Engineer: The target is an RNA polymerase sigma-70 region 2 domain-containing protein from Lachnospiraceae.

Target sequence: MEDQQIIDLFFARSEEGILRLQEQYKAYCGKIAGQILSQKEDVEEILNDTWLSVWNAIPPEKPLFLKAYCAKIVRNFAINRLKMLHAKKRAGNDFIESIDELGEDIQLSINNVEEHINEDALVAAINAFLGEQKKESRVFFIRRYFYHEEIKEIAERFNASESKVKVSLYRMRDALKKKLEKEGLL

Starting binder: LEEFLEISRRSVDEVASSPGLSPSQKRRKMLFHEGIALLALEEADGDYTEEDAERLRSVYRRRIRRL

Backbone model:
């Protein structure tokens, strides 16, 4: 369907226009969002936000190049989502420090006689969790937290985007927290 | 192995000298780093033994005892 026919459906307030827009540009916009975001669920949410945004803007907008118009919108939504993920990464970095602080609280509530046993259990749980992860995630984590490499350096070393490294580390920290909570080590 | 020990010594010294951490917080950070270091040794392309792993572990535990 030609772009003008899609725009005409939007001006007529026909919801068929949304369907036709998706048929024409979902794959294209999905590629754009997927280049910025790594999670399929995030990409699908951004795509839905994009369709609604275009629906609400047309009318009165009359983009000359509908493909480029959608690309701008989906890119803006994806970048904003990435910024929110970066804010969660800062909270996740604070969360790693909070794991250390919660570990202090757990330590204070645990009998000192059991302290050595709990220490071995904590170390074993951390090591086992990390060993259960995908190799790429493990090596990112080791580079970050053992070798103290910056995100940019890790990304360059493994020919990955900084976004990919950031998201991987965030997911690893979140999963580690959940594992330790489940085992009663937090 | 010597590289891993050097990195680990630096890590525990940095944690130990952190002015805003209680001894309990320092202990837990060192234990966190111990778990990661053991994985890093396991992932390394080398024929590291259990004795090598125990030497690495002892860097953290010896420093923890001095907290």
């Amino acid at each position: 369907m030609e772009d003008q026919q899609i725009i005409d459906l939007f001006f007529a307030r026909s919801e068929e226009g949304i369907l036709r827009l998706q048929e024409q540009y979902k794959a294209y916009c999905g590629k754009i969002a997927g280049q910025i975001l790594s999670q399929k669920e995030d990409v699908e949410e951004i795509l839905n936000d994009t369709w609604l945004s275009v629906w609400n803007a047309i009318p009165p907008e009359k983009p000359l190049f509908l493909k480029a118009y959608c690309a701008k919108i989906v890119r803006n939504f994806a970048i904003n989502r990435l910024k929110m993920l970066h804010a969660k990464k800062r909270a996740g970095n604070d969360f790693i420090e909070s794991i250390d602080e919660l570990g202090e609280d757990i330590q204070l509530s645990i009998n000192n006689v059991e302290e050595h046993i709990n220490e071995d259990a904590l170390v074993a749980a951390i090591n086992a969790f990390l060993g259960e992860q995908k190799k790429e995630s493990r090596v990112f984590f080791i580079r970050r937290y053992f070798y103290h490499e910056e995100i940019k350096e890790i990304a360059e070393r493994f020919n990955a985007s900084e976004s990919k490294v950031k998201v991987s580390l965030y997911r690893m920290r979140d999963a580690l927290k959940k594992k330790l909570e489940k085992e009663g080590l937090l | 192995l010597e590289e891993f020990l050097e990195i680990s010594r630096r890590s525990v010294d940095e944690v130990a000298s952190s002015p805003g951490l209680s001894p309990s917080q320092k202990r837990r950070k060192m234990l966190f780093h111990e778990g990661i270091a053991l994985l890093a040794l396991e992932e390394a392309d080398g024929d590291y033994t259990e004795e090598d792993a125990e030497r690495l572990r002892s860097v953290y535990r010896r420093r923890i005892r001095r907290l």

Analyst: All structures and outcomes here are computed rather than measured, so each verdict on binding is a prediction from a modelled interface.

Engineer: Is the R28L/E43N variant predicted to hold the target as well as the starting binder?

Analyst: Yes, and it is predicted to hold better. Binder Arg28 hydrogen-bonds to the backbone of target Leu185, whereas Leu28 settles against Ile110 and Leu186, a plausible hydrophobic match. Asn43 gives up the glutamate's salt bridge to target Arg138 but still touches Ile142. The pose shifts, bringing the binder's first helix against target Phe95 and Ile99. Neither edit can take sole credit, and both enter the reference, our best design so far.

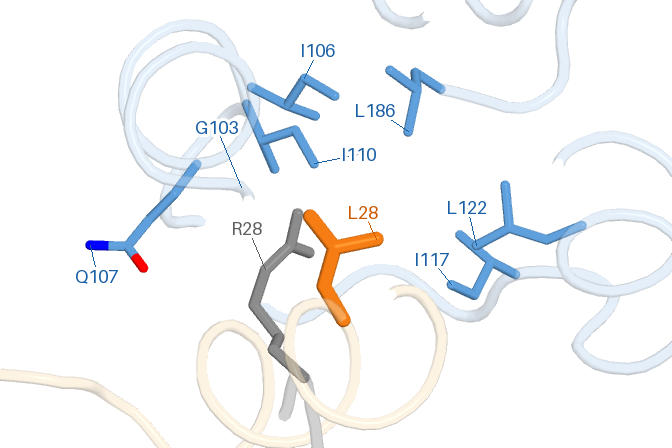
R28L near target Ile106, Ile110 and Leu186, with the old side chain gray, the new one orange and target residues blue. The close-ups each come from a single predicted structure, whose polar contacts are dashed; the discussion ignores those that don't recur across predictions.

Engineer: Does predicted binding get worse or better with V15R/P19L/H33F?

Analyst: Far worse, most likely. In the reference, binder Val15 grazes target Ile99, His33 rests on Leu102, and Pro19 lies in a loop without steady contact. The variant cannot be placed reliably, so the culprit is unclear.

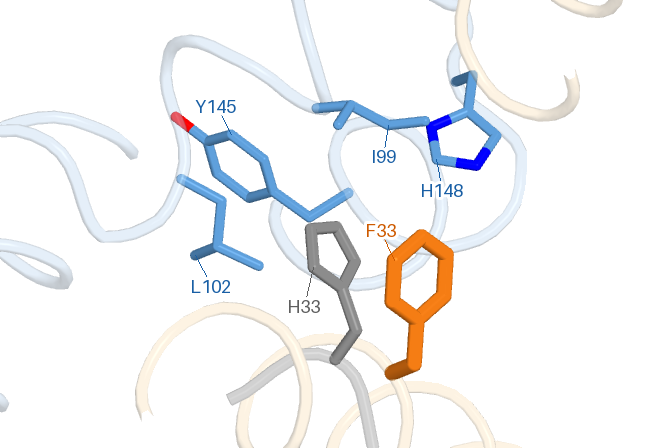
H33F laid onto the earlier pose, near target Ile99, Leu102 and Tyr145.

Engineer: What does S24A do to complex formation?

Analyst: It is predicted to be disfavoured. Binder Ser24 only brushes target Glu115, and alanine has no steady partner. Binder His33 and Ile36 also lose target Leu102, but the contacts don't explain why such a small edit matters.

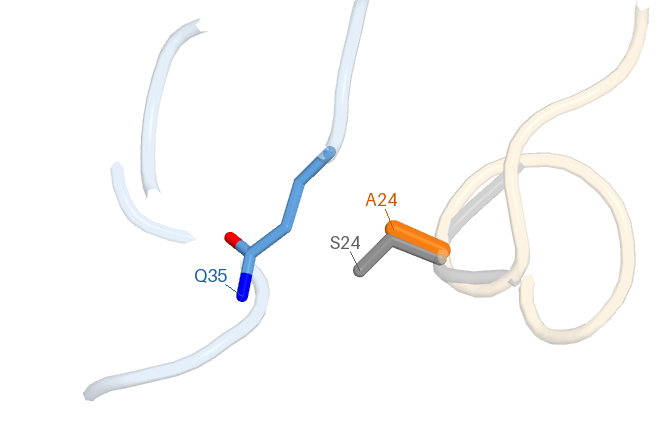
S24A near target Gln35, with the old binder laid onto the new pose.

Engineer: Is Q25W/K29Q/G35D predicted to bind more weakly or more strongly than the reference?

Analyst: Much more weakly, the prediction says. Binder Trp25 makes fuller contact with target Gln107, but Gln29 loses the lysine's hydrogen bonds to the backbone of target Ile99, Asp100 and Leu102. Asp35 presses on target Val123, where glycine had a backbone hydrogen bond to Asn127. The pose moves, and the edits cannot be separated.

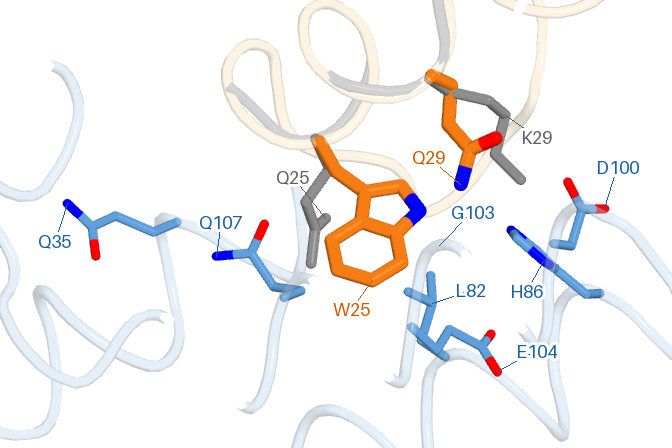
Q25W and K29Q near target Asp100, Gly103 and Gln107.

Engineer: What would you expect from R10W/A40V?

Analyst: Expect much weaker binding. Binder Arg10 lies against target Phe95, while tryptophan finds no lasting contact. Position 40 moves from target Phe146 to Ile142 as the pose shifts. The branched valine may crowd that spot, though either edit could be responsible.

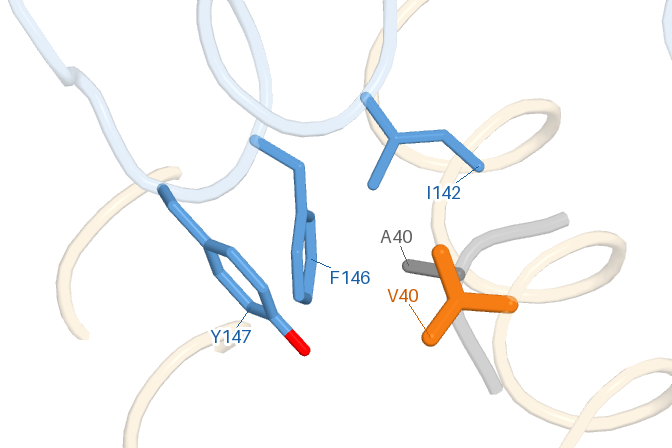
A40V near target Ile142, Phe146 and Tyr147.

Engineer: If I introduce Q25E, does predicted binding go down?

Analyst: No, it is predicted to hold steady. Binder Glu25 rests on target Gln107, which the similarly shaped glutamine only skims. The same Leu102 contacts disappear as with S24A, so their loss alone need not be costly. The reference keeps Gln25.

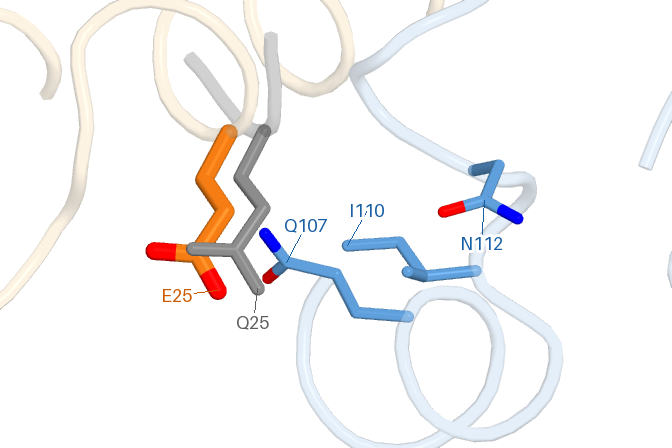
Q25E near target Gln107, Ile110 and Asn112.

Engineer: Is the S18T variant expected to hold on as well as the reference?

Analyst: No, it is predicted to hold less well. Neither residue at this binder loop position has a steady target contact. Yet the pose shifts, and the first helix loses target Phe95 and Ile99. Perhaps threonine's branching alters the loop that positions that helix.

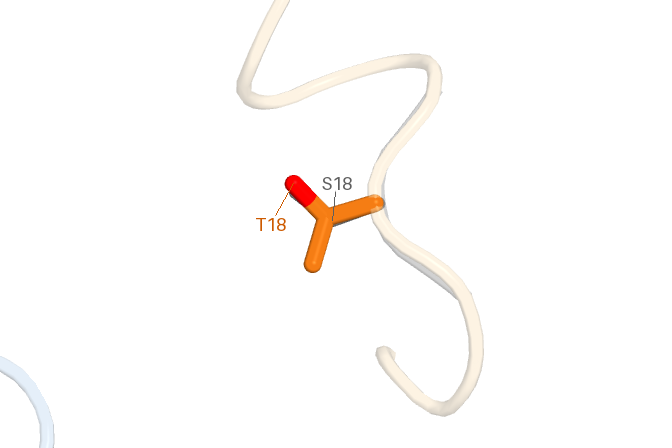
S18T, with no target residue close enough to be drawn.

Engineer: Is modelled binding worse or better with A40R?

Analyst: Far worse, most likely. Binder Ala40 sits against target Phe146, and with arginine no dependable pose emerges. A long, charged side chain probably cannot fit this hydrophobic patch. Together with the valine variant, that suggests little spare room.

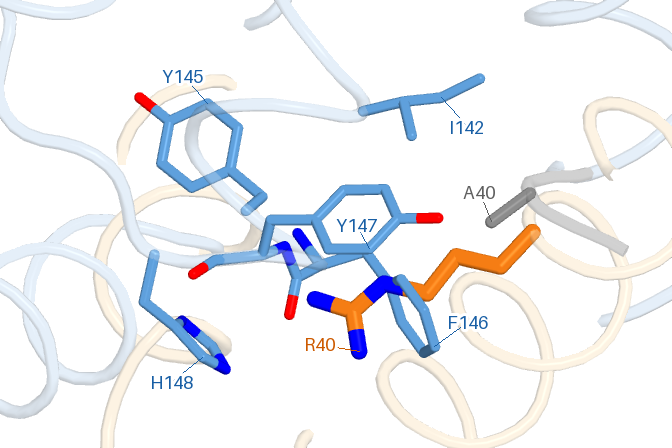
A40R laid onto the earlier pose, near target Ile142, Phe146 and Tyr147.

Engineer: How does R61Y affect complex formation?

Analyst: It is predicted to be strongly disfavoured. Arg61, on the binder's third helix, forms salt bridges with target Glu119 and Asp120. Tyrosine offers a hydrogen bond to Asp120 but no charge, apparently a poor substitute beside these acidic residues.

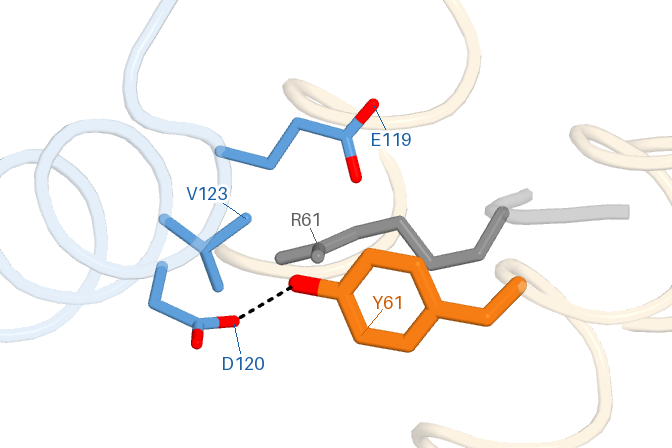
R61Y near target Glu119, Asp120 and Val123.

Engineer: Would F32R be expected to bind more weakly or more strongly?

Analyst: Much more weakly, the prediction suggests. Phe32, on the binder's second helix, nestles among target Leu102, Ile106, Ile126, Leu176 and Leu180. The arginine variant has no credible placement, presumably because burying a charge in that hydrophobic pocket is costly.

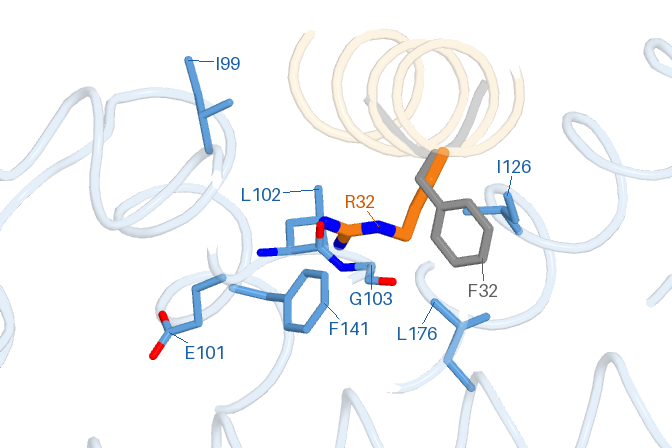
F32R laid onto the earlier pose, near target Leu102, Ile126 and Leu176.

Engineer: What should I expect from L39F?

Analyst: Expect roughly unchanged binding. Binder Leu39 touches target Leu130, Arg138 and Ile142, and phenylalanine also reaches Asn127 and Gly131. Meanwhile, binder Gly35 loses its hydrogen bond to Asn127. The extra bulk seems tolerated without net benefit, so it is not carried forward.

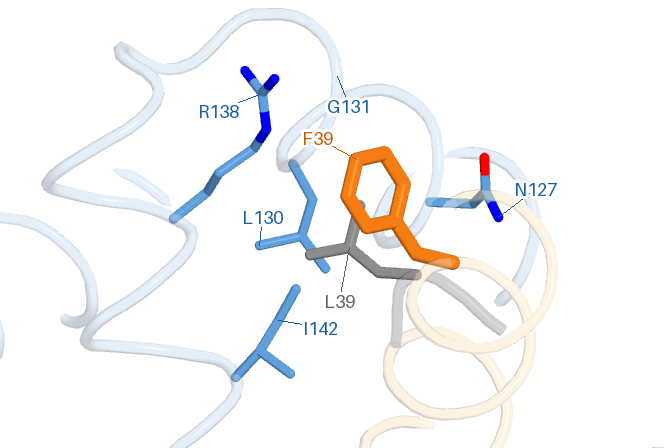
L39F near target Asn127, Leu130, Gly131, Arg138 and Ile142.

Engineer: And if I introduce L39Q, does computed binding drop?

Analyst: No, it is predicted to rise. Binder Gln39 keeps contact with target Leu130 and Arg138, while adding hydrogen bonds to Asn127 and the Gly131 backbone. This partly polar site seems to reward an amide that can make bonds neither leucine nor phenylalanine can. Gln39 joins the reference.

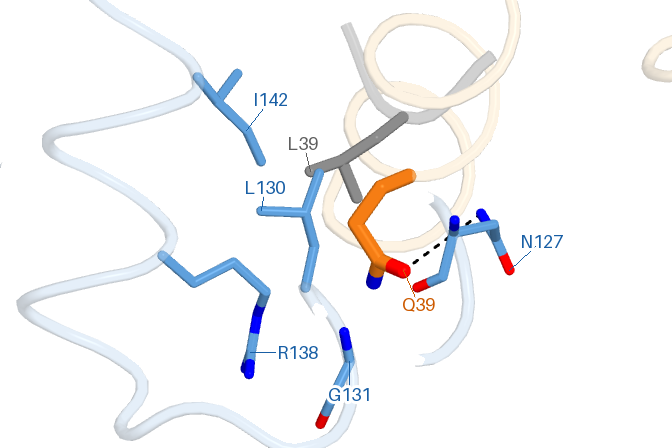
L39Q near target Asn127, Leu130, Gly131 and Arg138.

Engineer: Is F32Y/G35P/R57T expected to hold the target as well as that reference?

Analyst: No, its predicted hold is far weaker. Binder Tyr32 retains only target Ile126 from the pocket, Pro35 presses into target Val123, Ile126 and Asn127, and Thr57 loses the arginine's salt bridge to target Asp120. The pose shifts. A hydroxyl in a greasy pocket, a proline within a helix and a missing charge could each contribute.

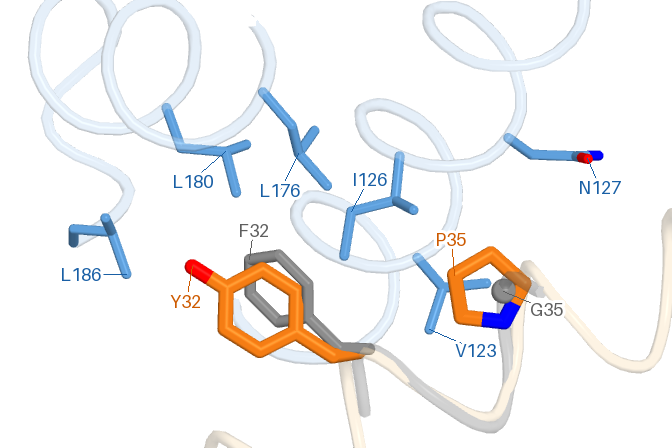
F32Y and G35P near target Val123, Ile126, Asn127 and Leu176.

Engineer: Does L21A/R61Y make predicted binding worse or better?

Analyst: Far worse, most likely, and no reliable pose is found. Binder Leu21 is a loop residue without steady contact in the reference, while Arg61 pairs with target Glu119 and Asp120. R61Y is already very unfavourable alone, so this says little about L21A.

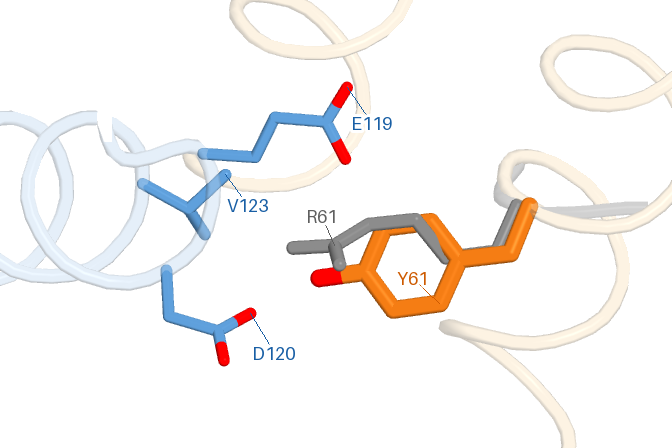
R61Y laid onto the earlier pose, near target Glu119 and Asp120.

Engineer: What is the outlook for complex formation with S11T/K29L/E54Q?

Analyst: It is predicted to be favoured. Binder Thr11 hydrogen-bonds to target His148, which serine scarcely reaches. Lys29 by now only grazes target Asp100, whereas Leu29 fits against Leu102, Gly103 and Ile106, a largely nonpolar surface. Binder position 54 has no steady contact either way. The new contacts plausibly explain the gain, though no edit is isolated, and all enter the reference.

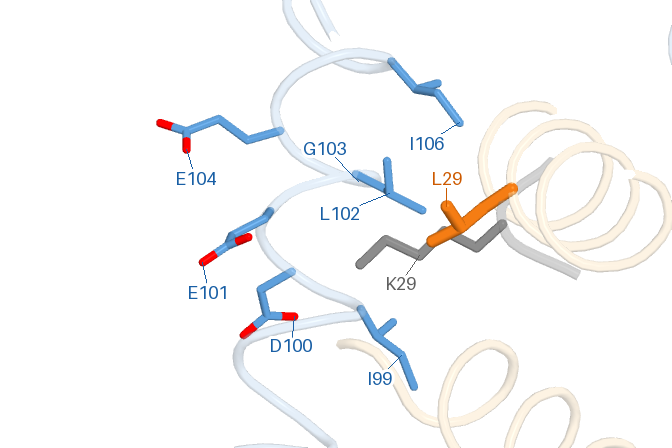
K29L near target Asp100, Leu102, Gly103 and Ile106.

Engineer: Is G35N predicted to bind more weakly or more strongly?

Analyst: More weakly, most likely. Binder Gly35 lightly touches target Val123, Ile126 and Asn127. Asparagine presses against Val123 and Ile126, while binder Leu31 loses Val123 and Phe32 loses target Ile106. A side chain here may wedge the helices apart.

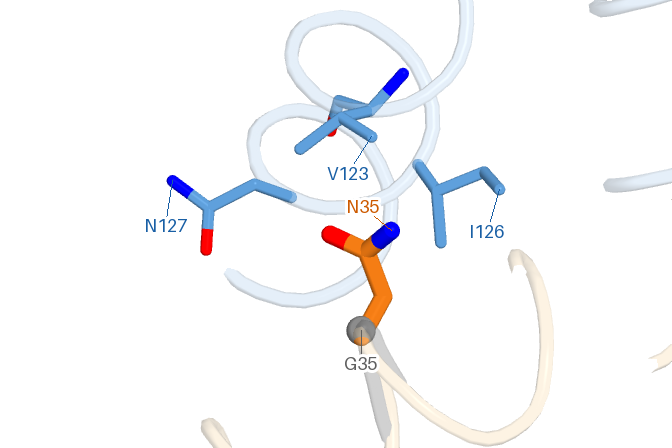
G35N near target Val123, Ile126 and Asn127.

Engineer: What would you expect with S18D?

Analyst: Expect about the same binding. Binder Ser18 now skims target Ile99 and Asp100, and aspartate puts a like charge near Asp100 without evident penalty. Unlike threonine, it does not branch beside the backbone, which may suit the loop, though the reference has also changed. Ser18 stays.

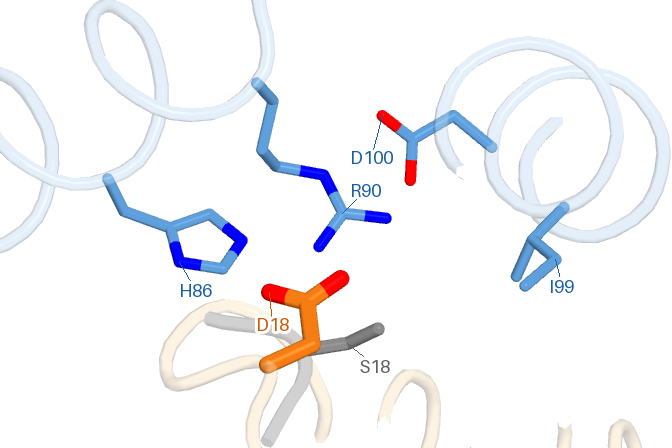
S18D near target Arg90, Ile99 and Asp100.

Engineer: If I introduce G20N/L28T/G35H, does modelled binding go down?

Analyst: Yes, it is predicted to drop sharply. Binder Asn20 keeps the glycine's backbone hydrogen bond to target Gln107, and Thr28 still touches target Ile106 and Ile117, with less hydrophobic surface. His35 gains hydrogen bonds to target Asn127, but binder Leu31 and Glu34 lose target Val123. Crowding at position 35 fits every replacement there, although only G35N stands alone.

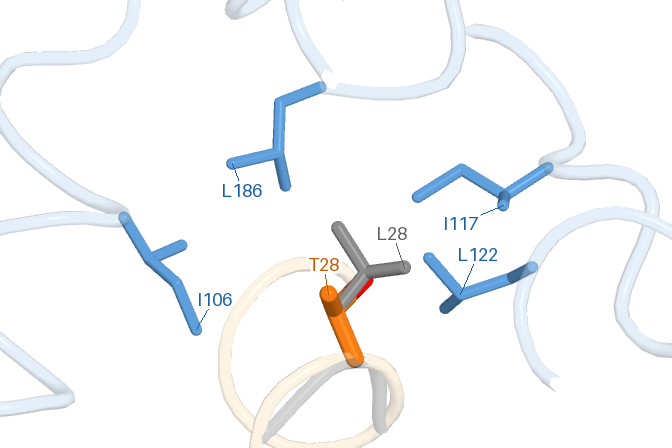
L28T near target Ile106, Ile117, Leu122 and Leu186.

Engineer: Which design is best overall?

Analyst: The one carrying S11T/R28L/K29L/L39Q/E43N/E54Q. It is predicted to bind far better than the starting binder, with a confidently modelled interface.

Its sequence: LEEFLEISRRTVDEVASSPGLSPSQKRLLMLFHEGIALQALENADGDYTEEDAQRLRSVYRRRIRRL

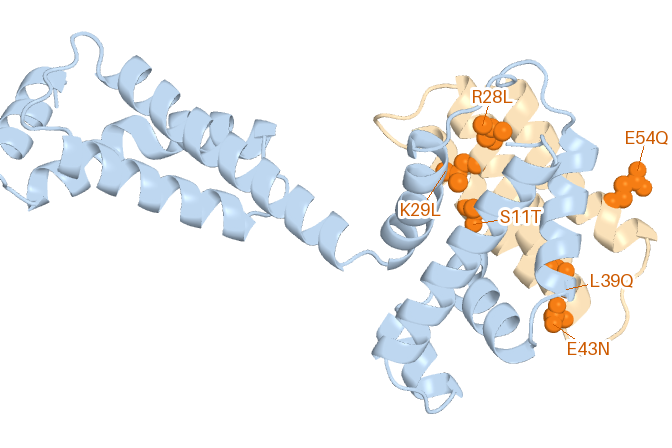
The final complex, with the target pale blue, the binder pale orange and changed side chains as orange spheres.

Engineer: What does this target want from a binder?

Analyst: The predictions favor a hydrophobic face on the binder's second helix. Phe32 fills the pocket lined by target Ile106, Leu122, Ile126, Leu176 and Leu180, flanked by binder Leu28, Leu29 and Leu31. Binder Ile36, Phe4 and Ile7 cover the aromatic patch around target Phe146.

Around that core, they favor matched polar groups: binder Gln39 for target Asn127 and Gly131, and Arg61 for target Glu119 and Asp120. Binder Arg27 and Arg57 meet the same acidic patch, and Thr11 reaches target His148, though their individual value is untested.

They favor keeping binder Gly35 and Ala40 small, and retaining Ser24. Avoid a charge at position 32, losing the charge at 61, or threonine at 18. Added contacts seem to help only when the rest of the interface stays seated.